The target was a CBS domain-containing protein from Desulfobulbaceae.

Target sequence: MKARDIMVTISDYLAPDMPLREAVLQMRNSKRHHGLAVKGMLVRDKQDNVVGILSIKDIMRAVIPPYLSVDLSVFSWDNMLEDMTRRAREKTVADVMTKEVVSVADDDPLMVCVDIMIRKGLQRLPVKDEDGEIIGMVYIRDVYNLIADILVKEEN

Starting minibinder: SEARRRELRRRLEALKRELEEGYARYPDIGPVSFDFLLVLTENILRKLKTADPAEQEIIARQVAGAEAAGAELLAEARAEQERRERQ

Predicted starting complex, target first:
């Protein structure tokens, strides 16, 4: 089984200069197929080059610092999340996106794709064709579903 | 007192300027941490406007904490920039 056998075609992209608020609206509206929310979307410039990926994790990191070094016992937290979120509205997709896009070839074995996803902590993995064009995405959930189906299959 | 309020405001405004300059100088190094401290500083400034003497004592500890956190962030940002320049 190869990456192309389990990948999903990509039909929706973000722009790098898009305001973060607009990107969130697009991700919310893009697809609710099978009740699944869109949790990550590729970023494509005007030349159709993929320049990054924006995930829910990236959005949260744009609002919440990675750790807090301040003595929290003396502070009031009222409105901090709201205020931090309001500041993030002025940022673009390019400001918060992950710029290094790890990908695989469409003829790479699925086991190689899964190894990369596990080792790098990736929920989704872009797939390139022979020309280097991104043509699809492997989702860790789809790989899990395949494995789970094999595991629960009765032998007789 | 008004003297205490003026001193605390001066320190907070100085910290705010320092953080704004650091944010501009190190735009790719911890921008969310700079945003967090700027929001915190602005919130303390807002509370200080109407703070009574007891509240001013609490705010004084908050100012000291924010100053320490700001100094640490700026030092870490400077060190990270120097590390990137060596690569």
């Amino acid at each position: 089984m190869k990456a192309r056998d389990i990948m999903v075609t990509i039909s929706d992209y973000l722009a790098p200069d898009m305001p973060l608020r607009e990107a969130v609206l697009q991700m919310r509206n893009s697809k609710r197929h099978h009740g699944l929310a869109v949790k990550g979307m590729l970023v494509r410039d005007k030349q159709d080059n993929v320049v990054g990926i924006l995930s829910i994790k990236d959005i949260m990191r744009a609002v919440i610092p990675p750790y807090l070094s301040v003595d929290l016992s003396v502070f009031s937290w009222d409105n901090m999340l709201e205020d931090m979120t309001r500041r993030a509205r002025e940022k673009t997709v390019a400001d918060v996106m992950t710029k290094e896009v790890v990908s695989v070839a469409d003829d790479d074995p699925l086991m190689v794709c899964v190894d990369i996803m596990i080792r790098k902590g990736l929920q989704r993995l872009p797939v390139k064709d022979e020309d280097g064009e991104i043509i699809g995405m492997v989702y860790i959930r789809d790989v899990y579903n395949l494995i789970a189906d094999i595991l629960v299959k009765e032998e007789n | 007192s008004e003297a205490r309020r003026r001193e605390l405001r001066r320190r907070l405004e100085a910290l705010k300027r320092e953080l704004e300059e650091g944010y501009a100088r190190y735009p790719d190094i911890g921008p969310v941490s700079f945003d967090f401290l700027l929001v915190l500083t602005e919130n303390i400034l807002r509370k200080l406007k109407t703070a009574d003497p007891a509240e001013q004592e609490i705010i004084a500890r908050q100012v000291a904490g924010a100053e320490a956190a700001g100094a640490e962030l700026l030092a870490e940002a400077r060190a990270e920039q120097e590390r990137r320049e060596r690569q």

Nothing was measured in the lab: every structure was computed, and every effect was judged from those predictions.

## Mutant 1

The first swaps were Ser33→Asp/Leu40→Ile/Lys47→Arg, all in the binder's second helix. Leu40 had rested against the target's Phe75, while Ser33 grazed its Pro65 and Pro66, and Lys47 its Ser76.

Predicted affinity was lower, so the starting design remained the current lead. No reliable binding pose emerged to show which swap was responsible.

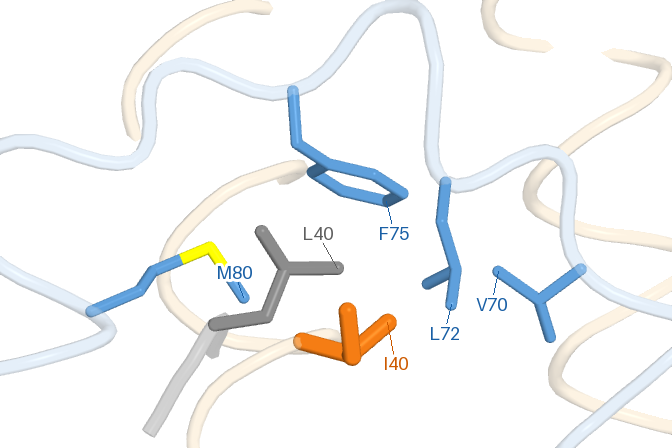
Leu40→Ile near target Leu72, Phe75 and Met80, with the old side chain gray, the new one orange and target residues blue. The close-ups each come from a single predicted structure, whose polar contacts are dashed; some don't hold up in repeat predictions, and the text doesn't count them.

## Mutant 2

Next came Leu38→Trp/Gln62→Ile. Leu38 had brushed target Arg87. Gln62, in the third helix, had hydrogen-bonded to the backbone of target Val74 and packed against Val74 and Phe75.

Predicted affinity was essentially unchanged, and the swaps were dropped. Trp38 leaned on Arg87, and Ile62 met target Asp71, Leu72 and Phe75. The binder shifted, with new packing perhaps offsetting the lost hydrogen bond and other contacts.

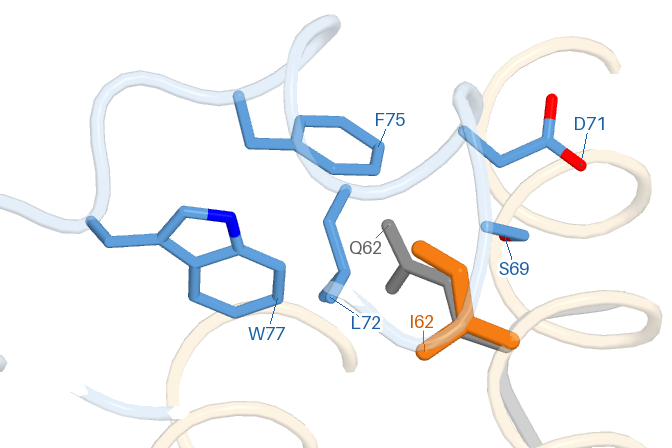
Gln62→Ile near target Asp71, Leu72 and Phe75, with the old binder laid onto the new pose.

## Mutant 3

In Phe36→Arg/Glu72→Gln, the second-helix ring being replaced had nestled among target Pro65, Leu68, Trp77, Met80 and Met84. Binder Glu72 had only skimmed target Ser69.

Predicted affinity fell sharply, and the binder could not be placed with confidence. Putting a charge into that hydrophobic pocket was the likelier cause.

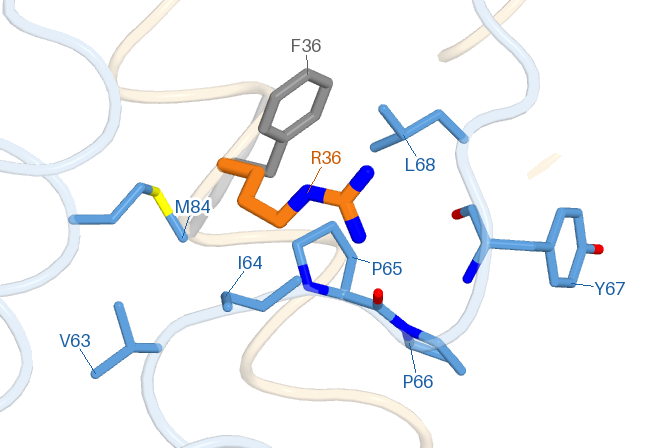
Phe36→Arg near target Pro65, Leu68 and Met84, with the mutant laid onto the earlier pose.

## Mutant 4

The starting design then received Val32→Thr/Gly65→Ser/Glu76→Arg. Val32, in the second helix, had packed against target Ala62, Ile64 and Pro65. The other two, in the third helix, had no lasting target contact.

With higher predicted affinity, this became the current lead. Thr32 kept valine's packing, added target Val63 and hydrogen-bonded to the target's backbone at Arg61. Ser65 bonded to the backbone of target Asp71 and touched Phe75, while Arg76 just reached target Tyr67. Small hydroxyl side chains plausibly helped by adding hydrogen bonds with little bulk.

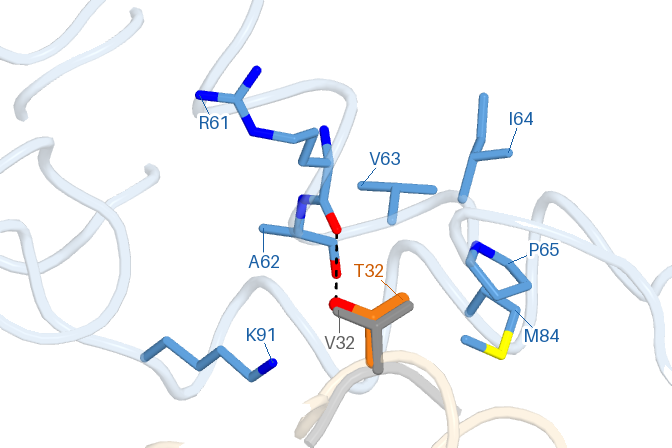
Val32→Thr beside target Arg61, Ala62, Val63, Ile64 and Pro65.

## Mutant 5

Asp28→Asn/Arg76→Met changed a binder loop residue with no steady partner and the arginine that grazed target Tyr67.

The result was lower predicted affinity, and the current lead stayed. Neither new residue held on to the target. Losing the touch on Tyr67 may have mattered, though such a faint contact explained little.

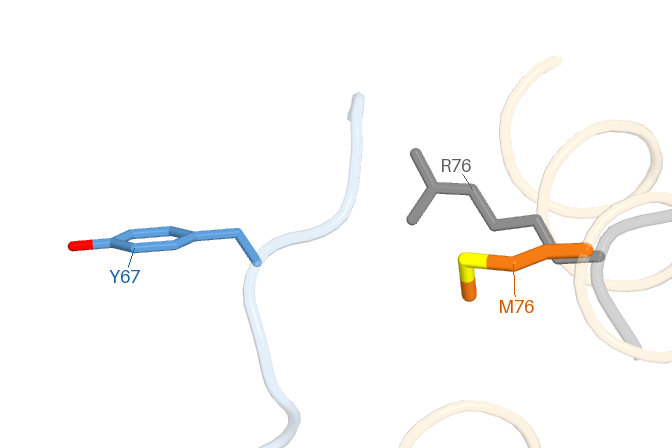
Arg76→Met near target Tyr67.

## Mutant 6

This mutant carried Phe36→Arg/Asn43→Ser/Arg76→Glu. Phe36 had filled its pocket, now including target Val70. Asn43, further along the same helix, had lightly touched target Met80 and Asp83, and Arg76 had brushed Tyr67.

Predicted affinity was far lower, with no dependable pose. Arginine at binder position 36 was again the main suspect, although it never appeared alone.

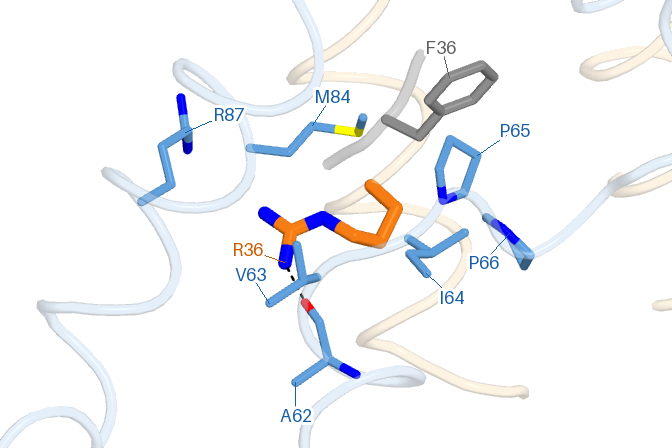
Phe36→Arg near target Ile64, Pro65 and Met84.

## Mutant 7

For Ile44→Met/Ala68→Arg, the second-helix isoleucine had lain against target Phe75, while the third-helix alanine had no regular partner.

Predicted affinity rose, and both swaps were carried forward. Met44 still lay against Phe75, and Arg68 stayed free of the target. Binder Glu42 gained a salt bridge to target Arg87, but the swapped residues' own contacts did not explain the improvement.

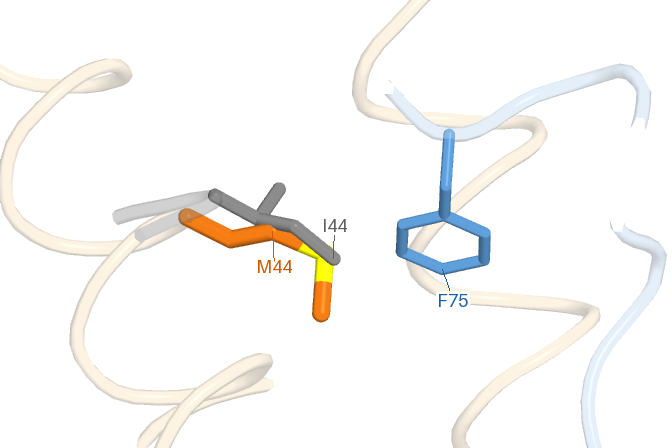
Ile44→Met beside target Phe75.

## Mutant 8

Then came Asn43→Arg/Gln62→Glu. Asn43 had scarcely reached target Asp83, and Gln62 still held target Val74 and Phe75.

This pair gave higher predicted affinity and became the current lead. Arg43 formed a salt bridge with Asp83, packed against target Met80 and hydrogen-bonded to the target's backbone at Ser76 and Asp78. Glu62 moved to target Leu72 and hydrogen-bonded with target Ser73 and Ser76. Binder Arg46 also paired with Asp83, while Glu42 lost its bridge.

Arginine's long reach and branched tip probably suited an acid flanked by backbone carbonyls, and glutamate suited the serine hydroxyls. Their separate contributions remained unknown.

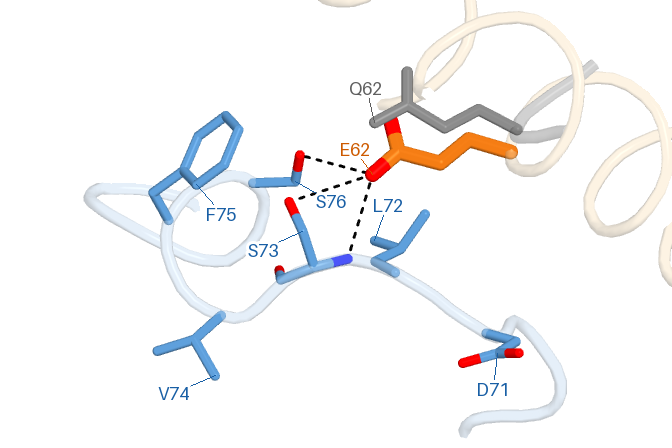
Gln62→Glu near target Leu72, Ser73 and Ser76.

## Mutant 9

Phe36→Leu/Arg43→Lys altered both the ring in the hydrophobic pocket and the arginine bonded to target Asp83 and the nearby backbone.

Predicted affinity dropped, so neither was kept. Leu36 retained much of the pocket but missed target Leu68 and Val70. Lys43 kept the salt bridge without the backbone bonds. Preserving hydrophobicity and charge was apparently not enough without the original shapes.

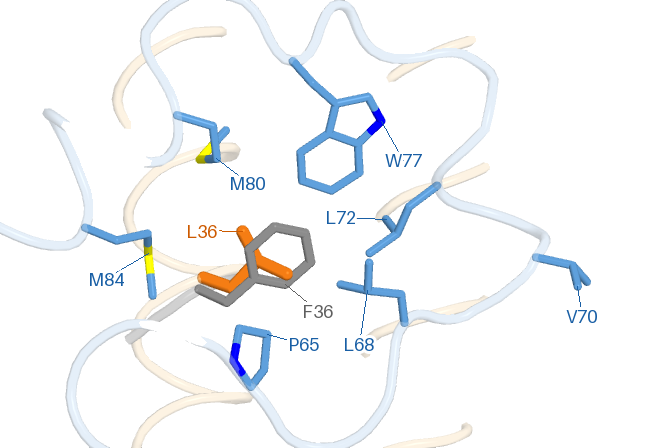
Phe36→Leu among target Pro65, Leu68, Val70, Trp77, Met80 and Met84.

## Mutant 10

In Gly30→Tyr/Ser33→Asn, the glycine sat in the loop before the binder's second helix, without steady target contact. The serine had skimmed target Pro65 and Pro66.

Higher predicted affinity made this the current lead. Tyr30 packed against target Pro66 and Tyr67. Asn33 packed against Pro65 and Tyr67 and hydrogen-bonded to the latter's backbone, while binder Arg76 settled onto Tyr67 too. The gain likely came from engaging this underused target loop, whose rings offered good surfaces for an aromatic partner.

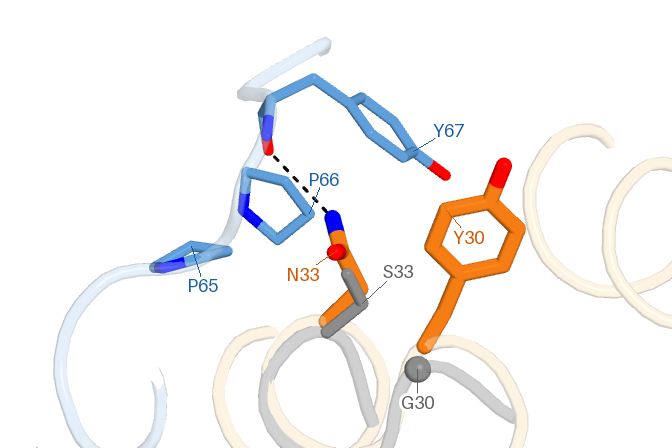
Gly30→Tyr/Ser33→Asn beside target Pro65, Pro66 and Tyr67.

## Mutant 11

Lys47→Arg/Ala66→Lys involved light contacts: Lys47 with target Phe75 and Ser76, and third-helix Ala66 with target Val70.

Predicted affinity was much lower, and the current lead stood. Arg47 packed against Phe75 and Lys66 against Val70, but binder Phe36 lost target Trp77, and binder Leu40 lost target Leu72. The bulkier side chains may have disturbed the central fit, though the size of the drop was hard to explain.

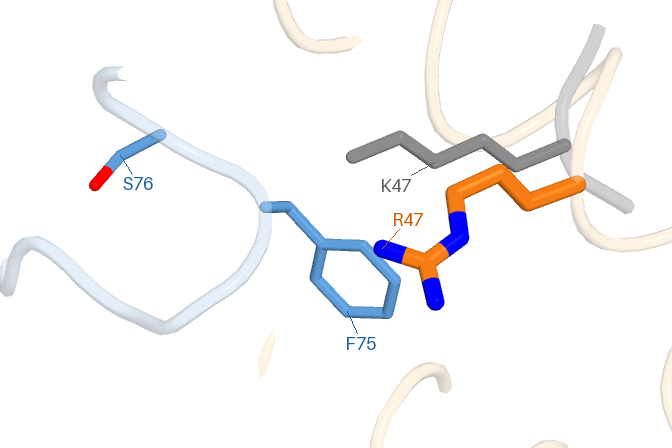
Lys47→Arg near target Phe75 and Ser76.

## Mutant 12

The next combination was Lys47→Arg/Ser65→Val/Arg76→Gln. Lys47 had grazed target Phe75 and Ser76, Ser65 had bonded to the backbone of target Asp71, and Arg76 had packed against target Tyr67.

A steep fall in predicted affinity followed. Val65 traded the hydrogen bond for packing against target Val74 and Phe75. Arg47 and Gln76 found no steady partners, and binder Tyr30 also lost Tyr67. Loosening the hold on both target loop segments plausibly contributed.

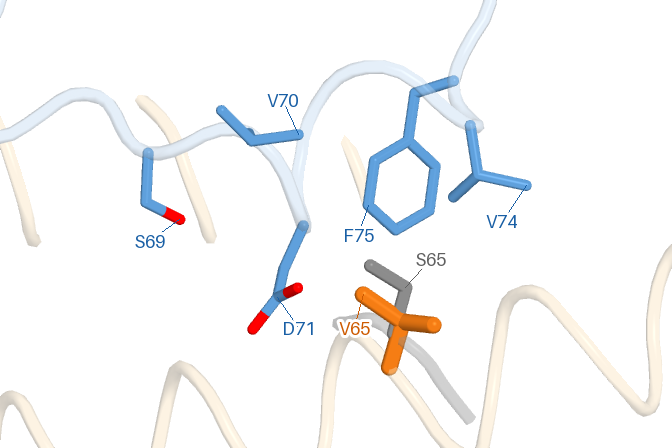
Ser65→Val near target Asp71, Val74 and Phe75.

## Mutant 13

Asn33→Ala/Phe36→Gln replaced the asparagine holding target Pro65 and Tyr67, along with the ring in the pocket.

Predicted affinity plunged, and no trustworthy pose was found. Alanine could not supply asparagine's hydrogen bond, and polar glutamine was probably a poor match for the pocket.

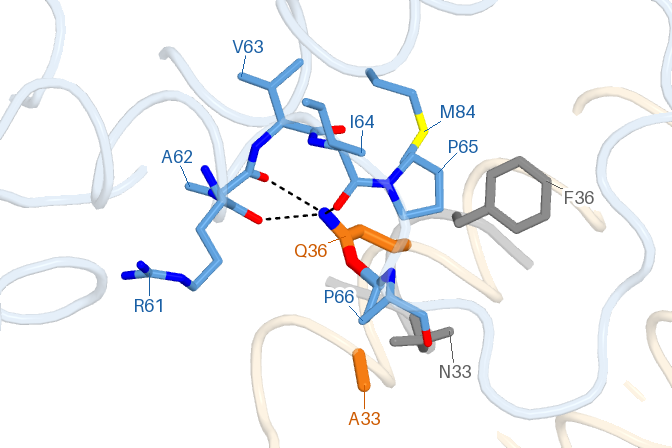
Asn33→Ala/Phe36→Gln near target Ile64, Pro65, Pro66 and Met84.

## Mutant 14

Before Leu38→Phe/Ser65→Arg, the leucine had rested on target Arg87, and the serine had bonded to the backbone of target Asp71.

Predicted affinity came out lower, leaving the current lead in place. Phe38 still met Arg87. Arg65 touched target Val74 and replaced the backbone bond with a salt bridge to Asp71. Nearby, binder Glu62 lost target Leu72, suggesting that extra bulk unsettled the neighbouring contacts.

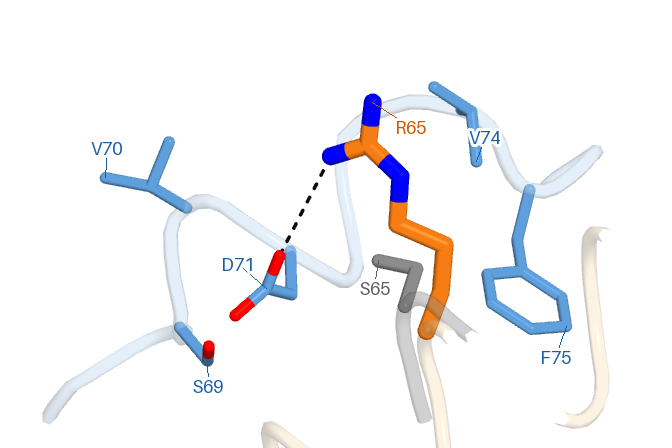
Ser65→Arg near target Asp71 and Val74.

## Mutant 15

Phe36→Tyr/Arg43→Gln revisited the pocket ring and the arginine that held target Asp83, Met80 and the backbone of Ser76, Asp78 and Asn79.

This time predicted affinity was far lower. Tyr36 kept the pocket contacts apart from target Val70. Gln43 made only a hydrogen bond to Asp83, and binder Glu62 let go of target Ser73. Losing arginine's network probably hurt, and placing a hydroxyl in the pocket may have added to the cost.

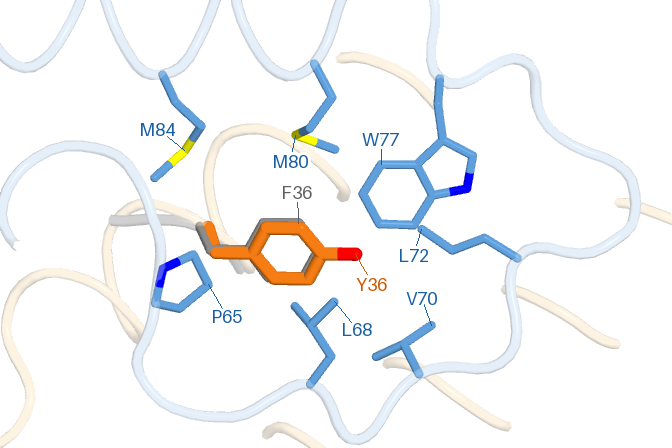
Phe36→Tyr among target Pro65, Leu68, Val70, Trp77, Met80 and Met84.

## Mutant 16

In Tyr30→Lys/Asn33→Gln/Ser65→Glu, the first two residues had gripped the target's Pro65–Tyr67 stretch, and Ser65 had bonded to the backbone of target Asp71.

The mutant had lower predicted affinity and was set aside. Gln33 and Glu65 preserved the backbone bonds, and Glu65 added packing. However, neither Lys30 nor Gln33 packed against Tyr67, and binder Thr32 lost its bond to target Arg61. Weaker coverage of Tyr67 and crowding at binder position 65 were both plausible causes.

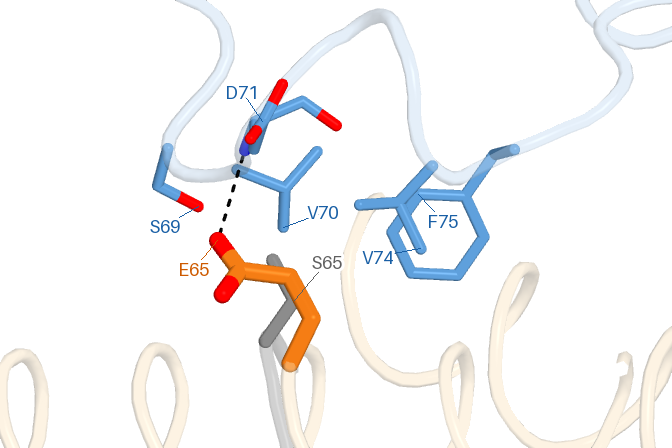
Ser65→Glu near target Val70, Asp71, Val74 and Phe75.

## What the predictions favored

The best design was mutant 10, with a confidently modelled interface and far higher predicted affinity than the start. It carried Gly30→Tyr/Val32→Thr/Ser33→Asn/Asn43→Arg/Ile44→Met/Gln62→Glu/Gly65→Ser/Ala68→Arg/Glu76→Arg.

Final sequence: SEARRRELRRRLEALKRELEEGYARYPDIYPTNFDFLLVLTERMLRKLKTADPAEQEIIAREVASAERAGAELLARARAEQERRERQ

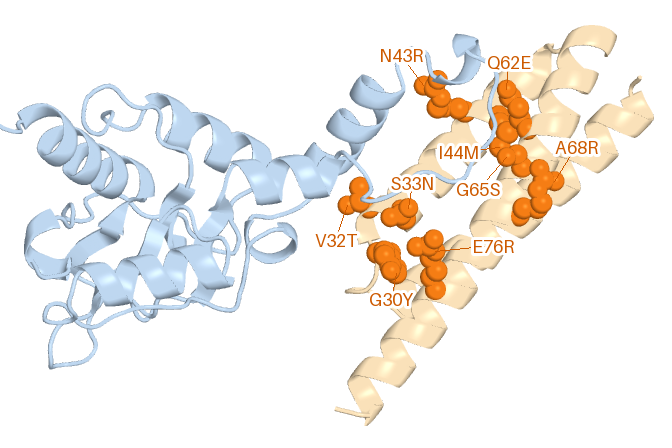
The final complex, with the target pale blue, the binder pale orange and side chains that differ from the start as orange spheres.

Because swaps always came in groups, individual preferences remained inferences. The predictions favored a hydrophobic centre, with binder Phe36 in the target's pocket, supported by Val39 on target Met84 and Leu40 on target Leu72 and Met80.

Around it, they favored polar side chains of the right reach. Binder Arg43 held target Asp83 and the adjoining backbone, Asp35 paired with target Arg87 and Lys91, and Glu62 bonded to target Ser73 and Ser76. The compact binder residues Thr32, Asn33 and Ser65 bonded to the target's backbone at Arg61, Tyr67 and Asp71, respectively. Aromatic Tyr30 and long Arg76 on the binder covered target Tyr67.

The binder changes to avoid, by these predictions, were polar or smaller residues at 36, replacing Arg43 or Arg76, anything larger than serine at 65, and arginine at 47.